# Fitting a minibinder to acylphosphatase

The surface this binder covers on a Chlamydiota acylphosphatase consists of a loop bearing a phenylalanine, the helix that follows it, a nearby glutamine and the tyrosine that ends the chain. The binder is an 83-residue miniprotein that meets this patch with its first and third helices.

Target sequence: MKEIIQLHAVFKGNVQGVFFRQHIKEYAEKLNVKGYVKNLKNGSVEMIAISDKQTLQTLLDQIIKKPGQGSISNIEKNYSKQNLKKFENFEILY

Starting binder: MSRVEIARELGRELRREASGINSPKLKRMFKEMGQALKELVRASRALERGEPGASEEAVARAARRFEQAFDKTAREVLRLLRQ

Modelled complex:
Amino acid sequence: MKEIIQLHAVFKGNVQGVFFRQHIKEYAEKLNVKGYVKNLKNGSVEMIAISDKQTLQTLLDQIIKKPGQGSISNIEKNYSKQNLKKFENFEILY
Amino acid sequence: MSRVEIARELGRELRREASGINSPKLKRMFKEMGQALKELVRASRALERGEPGASEEAVARAARRFEQAFDKTAREVLRLLRQ
Repeated sequence: MKEIIQLHAVFKGNVQGVFFRQHIKEYAEKLNVKGYVKNLKNGSVEMIAISDKQTLQTLLDQIIKKPGQGSISNIEKNYSKQNLKKFENFEILY
Repeated sequence: MSRVEIARELGRELRREASGINSPKLKRMFKEMGQALKELVRASRALERGEPGASEEAVARAARRFEQAFDKTAREVLRLLRQ
């Protein structure tokens, strides 16, 4: 039985201007993960991802191993099990 | 995919989503986005050909300018679609 949880991640580094959000969306869609990614004003990228923990770990591992044209210097992560937001798909927010 | 290929696809998709919207502001935003794409293509080709003054930094700057223009245009498209 797989419990659905939320991952809130903030990616730091050279992650804007390199189509990083599009890269993440591709991985999330392949894993059927719901949520969003968004560029933040401070130059970082925010992700909310909803799935079971193993799938979320797989998503993060793929992003870290192959960040596309960018580079990740740090990731701030927080997992939540309660009051989960509901999403129909995985979207880029502007 | 290369940055040029990604940028072209993003532009095509956004234009499809905006099909039927008649907004002078949006038309100007698409024109600016198109110019940013042309600059990205020029910078990328210059680097591939080894032209004097070409650099990875120039391509990266052009890609960032395109991404910023795309984000502004996408925000406006979404705003208009919700009216």

At the start, binder residues R3, I6, L10 and F66 gather around target F19. Binder E67 hydrogen-bonds to the backbone of target G17 and F19, and both it and binder D71 form salt bridges with target R21. Binder F70, D71, A74, R75 and L78 lie against target Y94.

All structures and binding effects here are computed estimates that no experiment has tested. Each variant is built from, and compared with, the best design so far, called the working design.

1. First come F70L and R75F. Predicted verdict: a loss. Both original side chains rest on target Y94, and after the swap the binder cannot be placed on the target with confidence. Disturbed packing around the tyrosine is a plausible cause, though neither edit can be blamed alone.

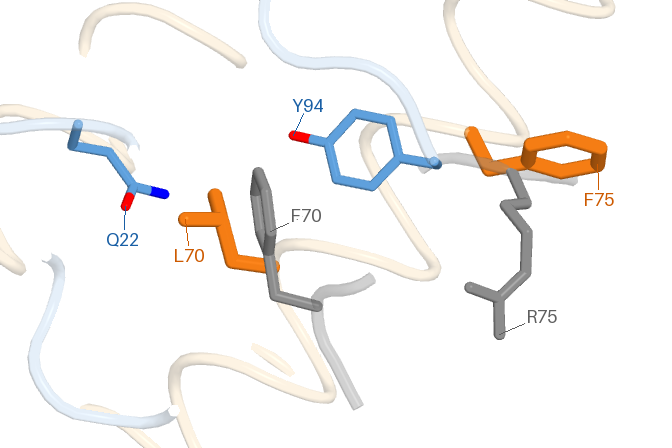
Binder edits F70L and R75F near target Q22 and Y94, with old side chains gray, new ones orange and target residues blue. The close-ups each come from a single predicted structure, whose polar contacts are dashed; the discussion ignores those that don't recur across predictions.

2. With F70H and R75E, predicted binding stays about where it is. Histidine keeps a flat ring against target Y94, while the glutamate gives up the arginine's contact with it. This suggests that binder R75 is dispensable, at least in this pairing. The starting sequence remains the working design.

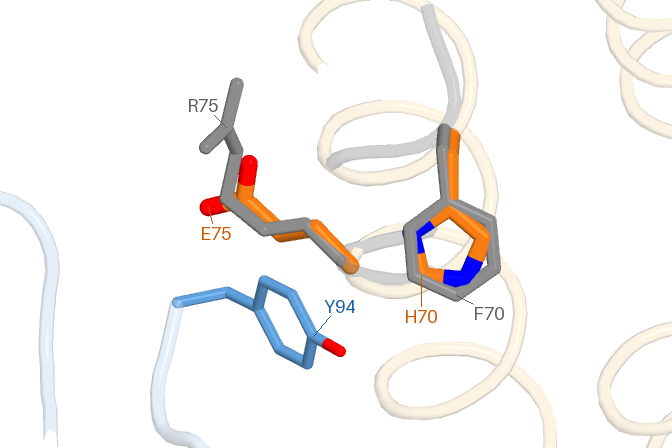
Binder edits F70H and R75E beside target Y94.

3. Given M1R and N3 in place of R3 (R3N), the variant is expected to bind better than the working design. Binder M1 only grazes target Q69, whereas R1 forms a salt bridge with target E26. The shorter N3 lets go of Q69 but stays on target F19, and binder I6 gains contact with target Q22. The charge pair, the trimmer side chain or both may help, and both edits are kept.

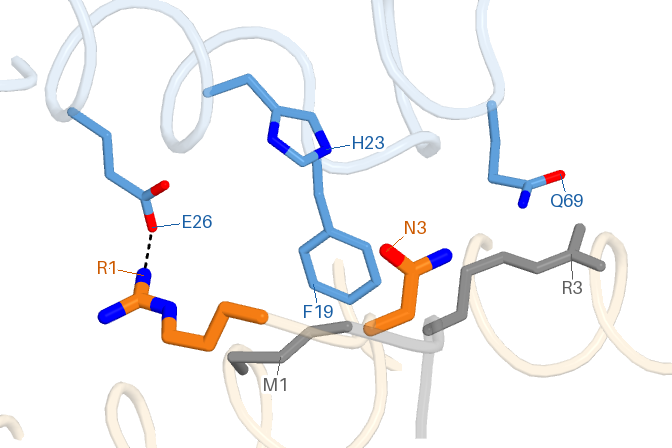
Binder edits M1R and R3N with target F19, H23, E26 and Q69.

4. Next are R64E and F66L. Predicted verdict: neutral. Binder position 64 still touches target G17 despite its reversed charge, and leucine takes over the contact with target F19. Elsewhere, binder L10 leaves F19 while other contacts appear, including binder I6 with target H23. Both edited positions seem tolerant, but neither edit is adopted.

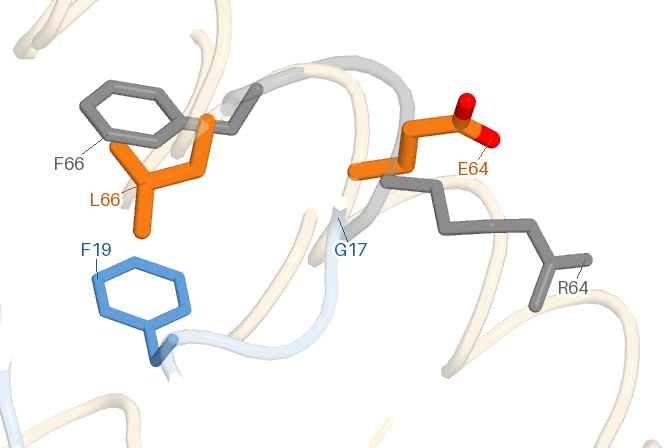
Binder edits R64E and F66L beside target G17 and F19.

5. What A7I does to predicted binding is lower it sharply. Binder A7, in the first helix, sits just within reach of target F19, and with isoleucine there no reliable arrangement of the complex emerges. The likely reading is that this spot has too little room for a larger, branched side chain.

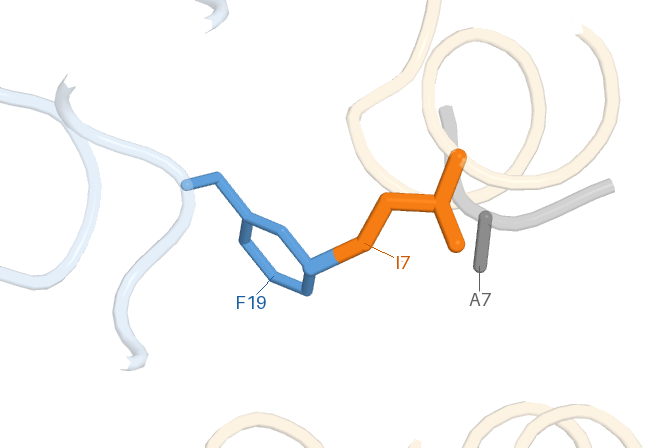
Binder edit A7I beside target F19.

6. Given A63V, the variant is expected to surpass the working design in binding. The alanine, in the binder's third helix, only brushes target G17 and F19. Valine settles against target V18 and F19, and binder E67 now packs against F19 too. Two extra methyl groups probably fill a hydrophobic gap beside the loop. V63 carries forward.

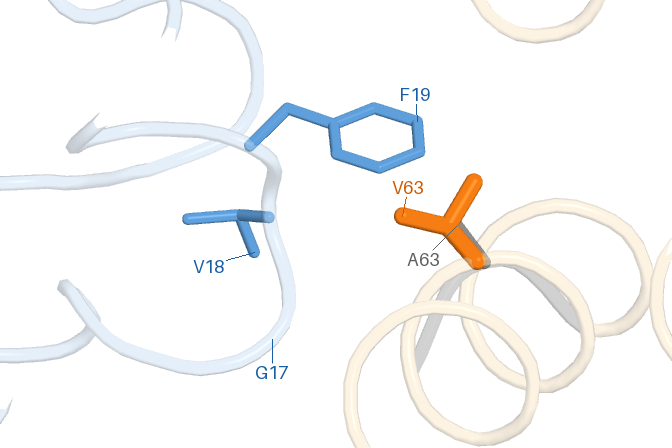
Binder edit A63V with target G17, V18 and F19.

7. This variant pairs V63A with K72R. Predicted verdict: a loss. Going back to alanine undoes the snug fit against target V18 and F19, along with binder E67's packing on F19. Neither lysine nor arginine at binder position 72 holds a lasting target contact, so the missing valine is the likelier cause.

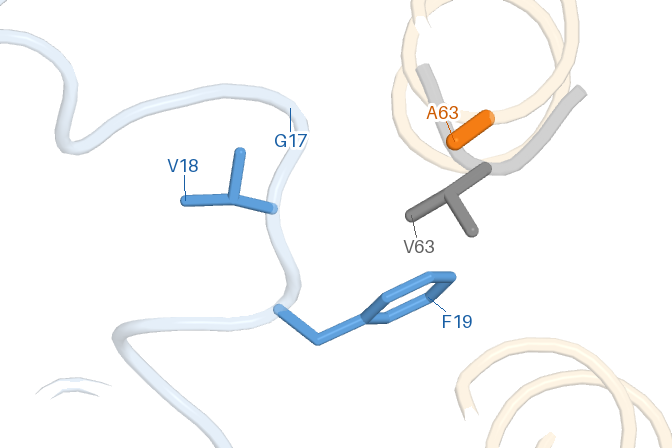
Binder edit V63A with target G17, V18 and F19.

8. With A74N and R75F, modeled binding drops steeply. Binder A74 and R75 both lie against target Y94, and the variant has no trustworthy bound position. A larger, polar asparagine may fit poorly against the ring, or the phenylalanine may intrude. R75F also appears in variant 1, but neither case isolates it.

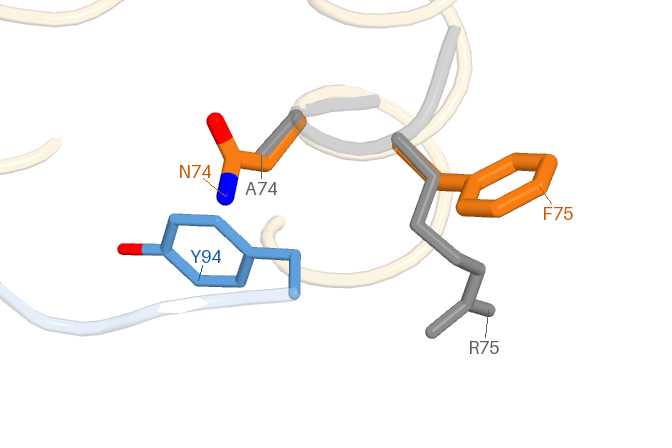
Binder edits A74N and R75F near target Y94, with the variant overlaid on the earlier design's pose.

9. Given N3W, the variant is expected to fall far short of the working design in binding. Asparagine touches only target F19, while tryptophan also reaches target V18 and Q69. Binder V63, however, loses its contact with V18. The big ring seems to win its contacts by displacing a better fit next door.

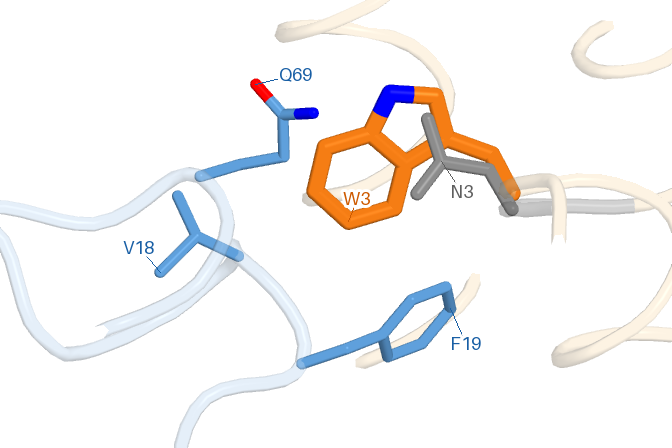
Binder edit N3W with target V18, F19 and Q69.

10. Here the edits are R1Y and N3F. Predicted verdict: a large loss. Tyrosine forfeits the salt bridge to target E26 and finds no stable replacement. Phenylalanine spreads over target V18, F19 and Q69, while binder V63 shifts from V18 to target G17 and binder R64 comes off G17. Lost charge and crowding could both contribute.

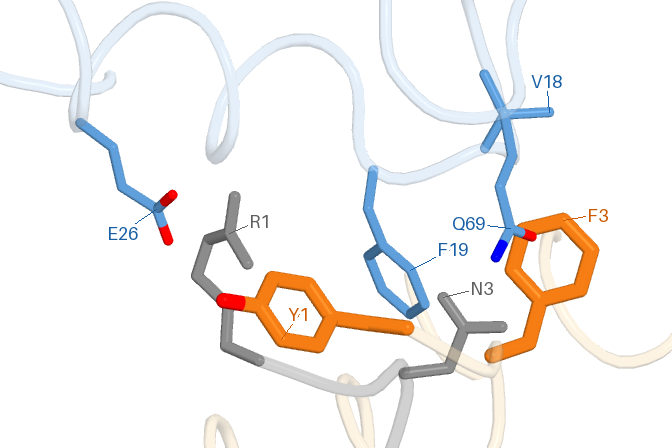
Binder edits R1Y and N3F with target V18, F19, E26 and Q69.

11. What happens to predicted binding with N3L and L10K is that it falls a long way. Binder L3 covers target V18, F19 and Q69, and binder V63 again leaves V18. Binder K10 keeps target Q22 but drops F19. Binder R1 also trades its bridge to target E26 for a backbone hydrogen bond with Q69, and binder E67 loses its bond to target G17, suggesting a broadly unsettled interface.

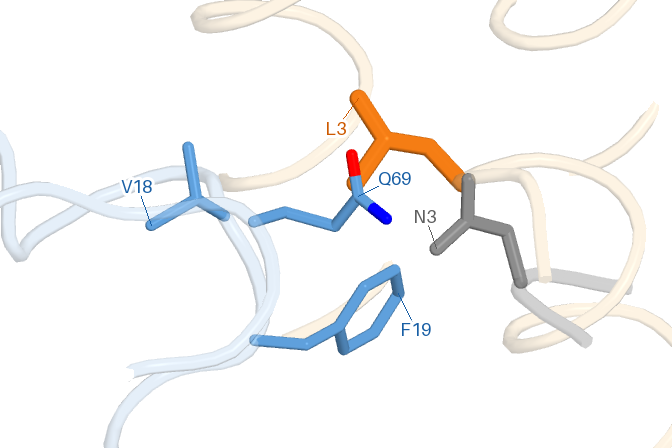
Binder edit N3L with target V18, F19 and Q69.

12. Given L10I and L37E, the variant is expected to bind more strongly than the working design. Binder I10 keeps the leucine's contact with target Q22 and gives up target F19. Position 37, in the binder's second helix, has no consistent target contact before or after. The contacts do not explain the gain. Both edits join the working design.

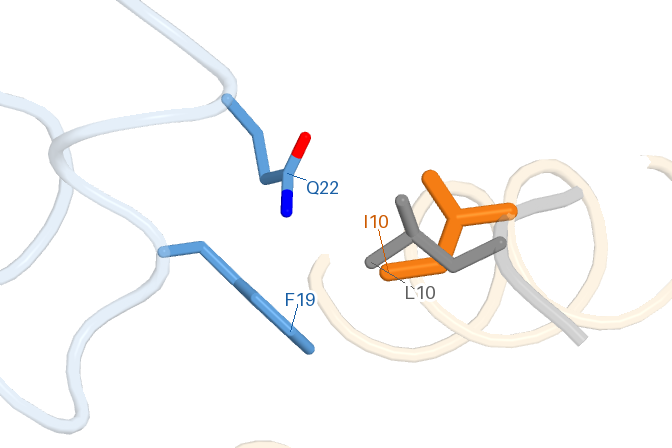
Binder edit L10I beside target F19 and Q22.

13. Now take R1M with N3Y. Predicted verdict: a large loss. Uncharged methionine merely skims target E26, where arginine makes a salt bridge. Tyrosine stays on target F19 and adds packing and a hydrogen bond with target Q69. Those additions apparently cannot offset the missing charge, the extra bulk or both.

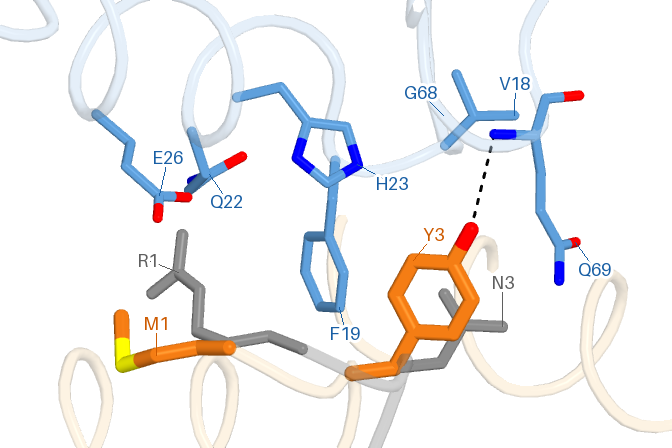
Binder edits R1M and N3Y amid target residues including F19, E26 and Q69.

14. With I6T and V63A, computed binding goes down sharply. Binder T6 touches target F19 and Q22 as isoleucine does, while A63 surrenders valine's close packing on target V18 and F19. Binder I10 picks up F19, but this does not appear to make up for trimming two hydrophobic side chains around that ring.

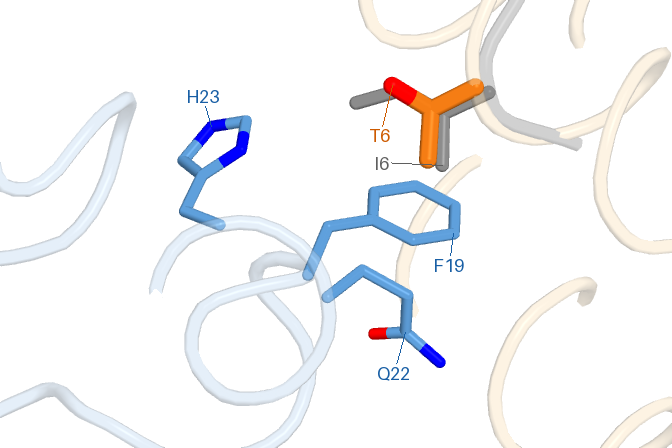
Binder edit I6T with target F19, Q22 and H23.

15. Given I6T alone, the variant is expected to bind less well than the working design. Its partners are still target F19 and Q22, so the cost probably lies in how poorly a smaller, more polar side chain covers them. The loss is milder than in variant 14, which again supports valine at binder position 63.

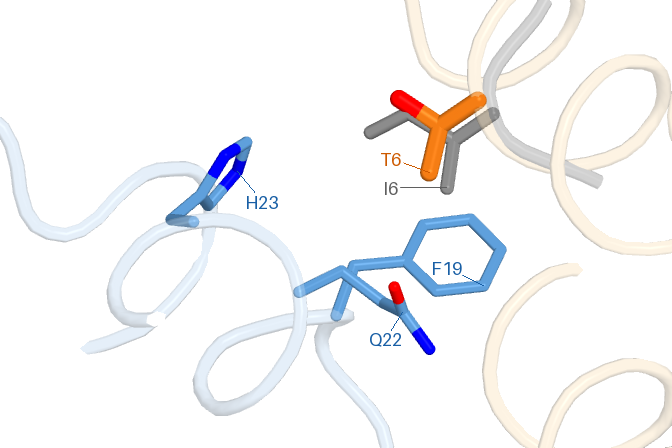
The single binder edit I6T with target F19, Q22 and H23.

16. This variant combines R1L and E67M. Predicted verdict: a large loss. The hydrophobic replacements cannot reproduce binder R1's salt bridge to target E26, or binder E67's bridge to target R21 and hydrogen bonds to the target's loop backbone. No dependable complex is modeled. Losing these polar anchors is the probable cause, though their shares cannot be separated.

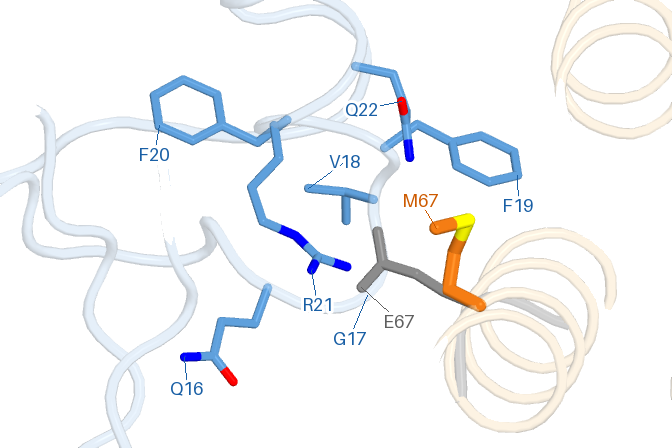
Binder edit E67M near target Q16 through Q22, with the variant overlaid on the earlier design's pose.

The best design overall is variant 12, which carries M1R, R3N, L10I, L37E and A63V. It is predicted to bind far better than the start, and its interface is modeled with confidence.

Final binder: RSNVEIAREIGRELRREASGINSPKLKRMFKEMGQAEKELVRASRALERGEPGASEEAVARAVRRFEQAFDKTAREVLRLLRQ

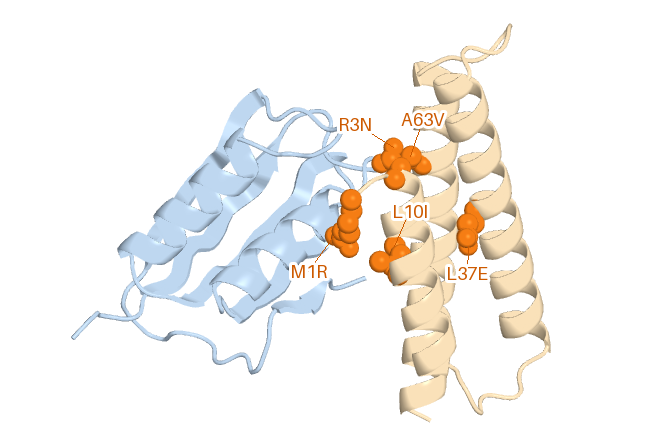
The whole final complex, with the target pale blue, the binder pale orange and side chains that differ from the start as orange spheres.

Against this target, the predictions favor a closely fitted hydrophobic collar around target F19. That means isoleucine over threonine at binder position 6, and valine over alanine at 63, where it also reaches target V18. Binder position 7 does better as a small alanine, while 66 appears to accept phenylalanine or leucine. Compact asparagine is favored at binder position 3. Tryptophan there is costly on its own, and phenylalanine, leucine and tyrosine all fare badly alongside other edits. Binder I10 and E37 are favored as a pair, for unclear reasons.

Around that collar, the predictions favor matched charges: binder R1 facing target E26, and binder E67 holding target R21 and the loop backbone. Binder D71 also pairs with R21, though no variant tests it. At target Y94, the better-faring designs keep a ring at binder position 70 and alanine at 74, and both variants with phenylalanine at 75 do worse. The changes to avoid, by these predictions, are added bulk at binder positions 3 and 7, smaller side chains at 6 and 63, and removal of the charged anchors.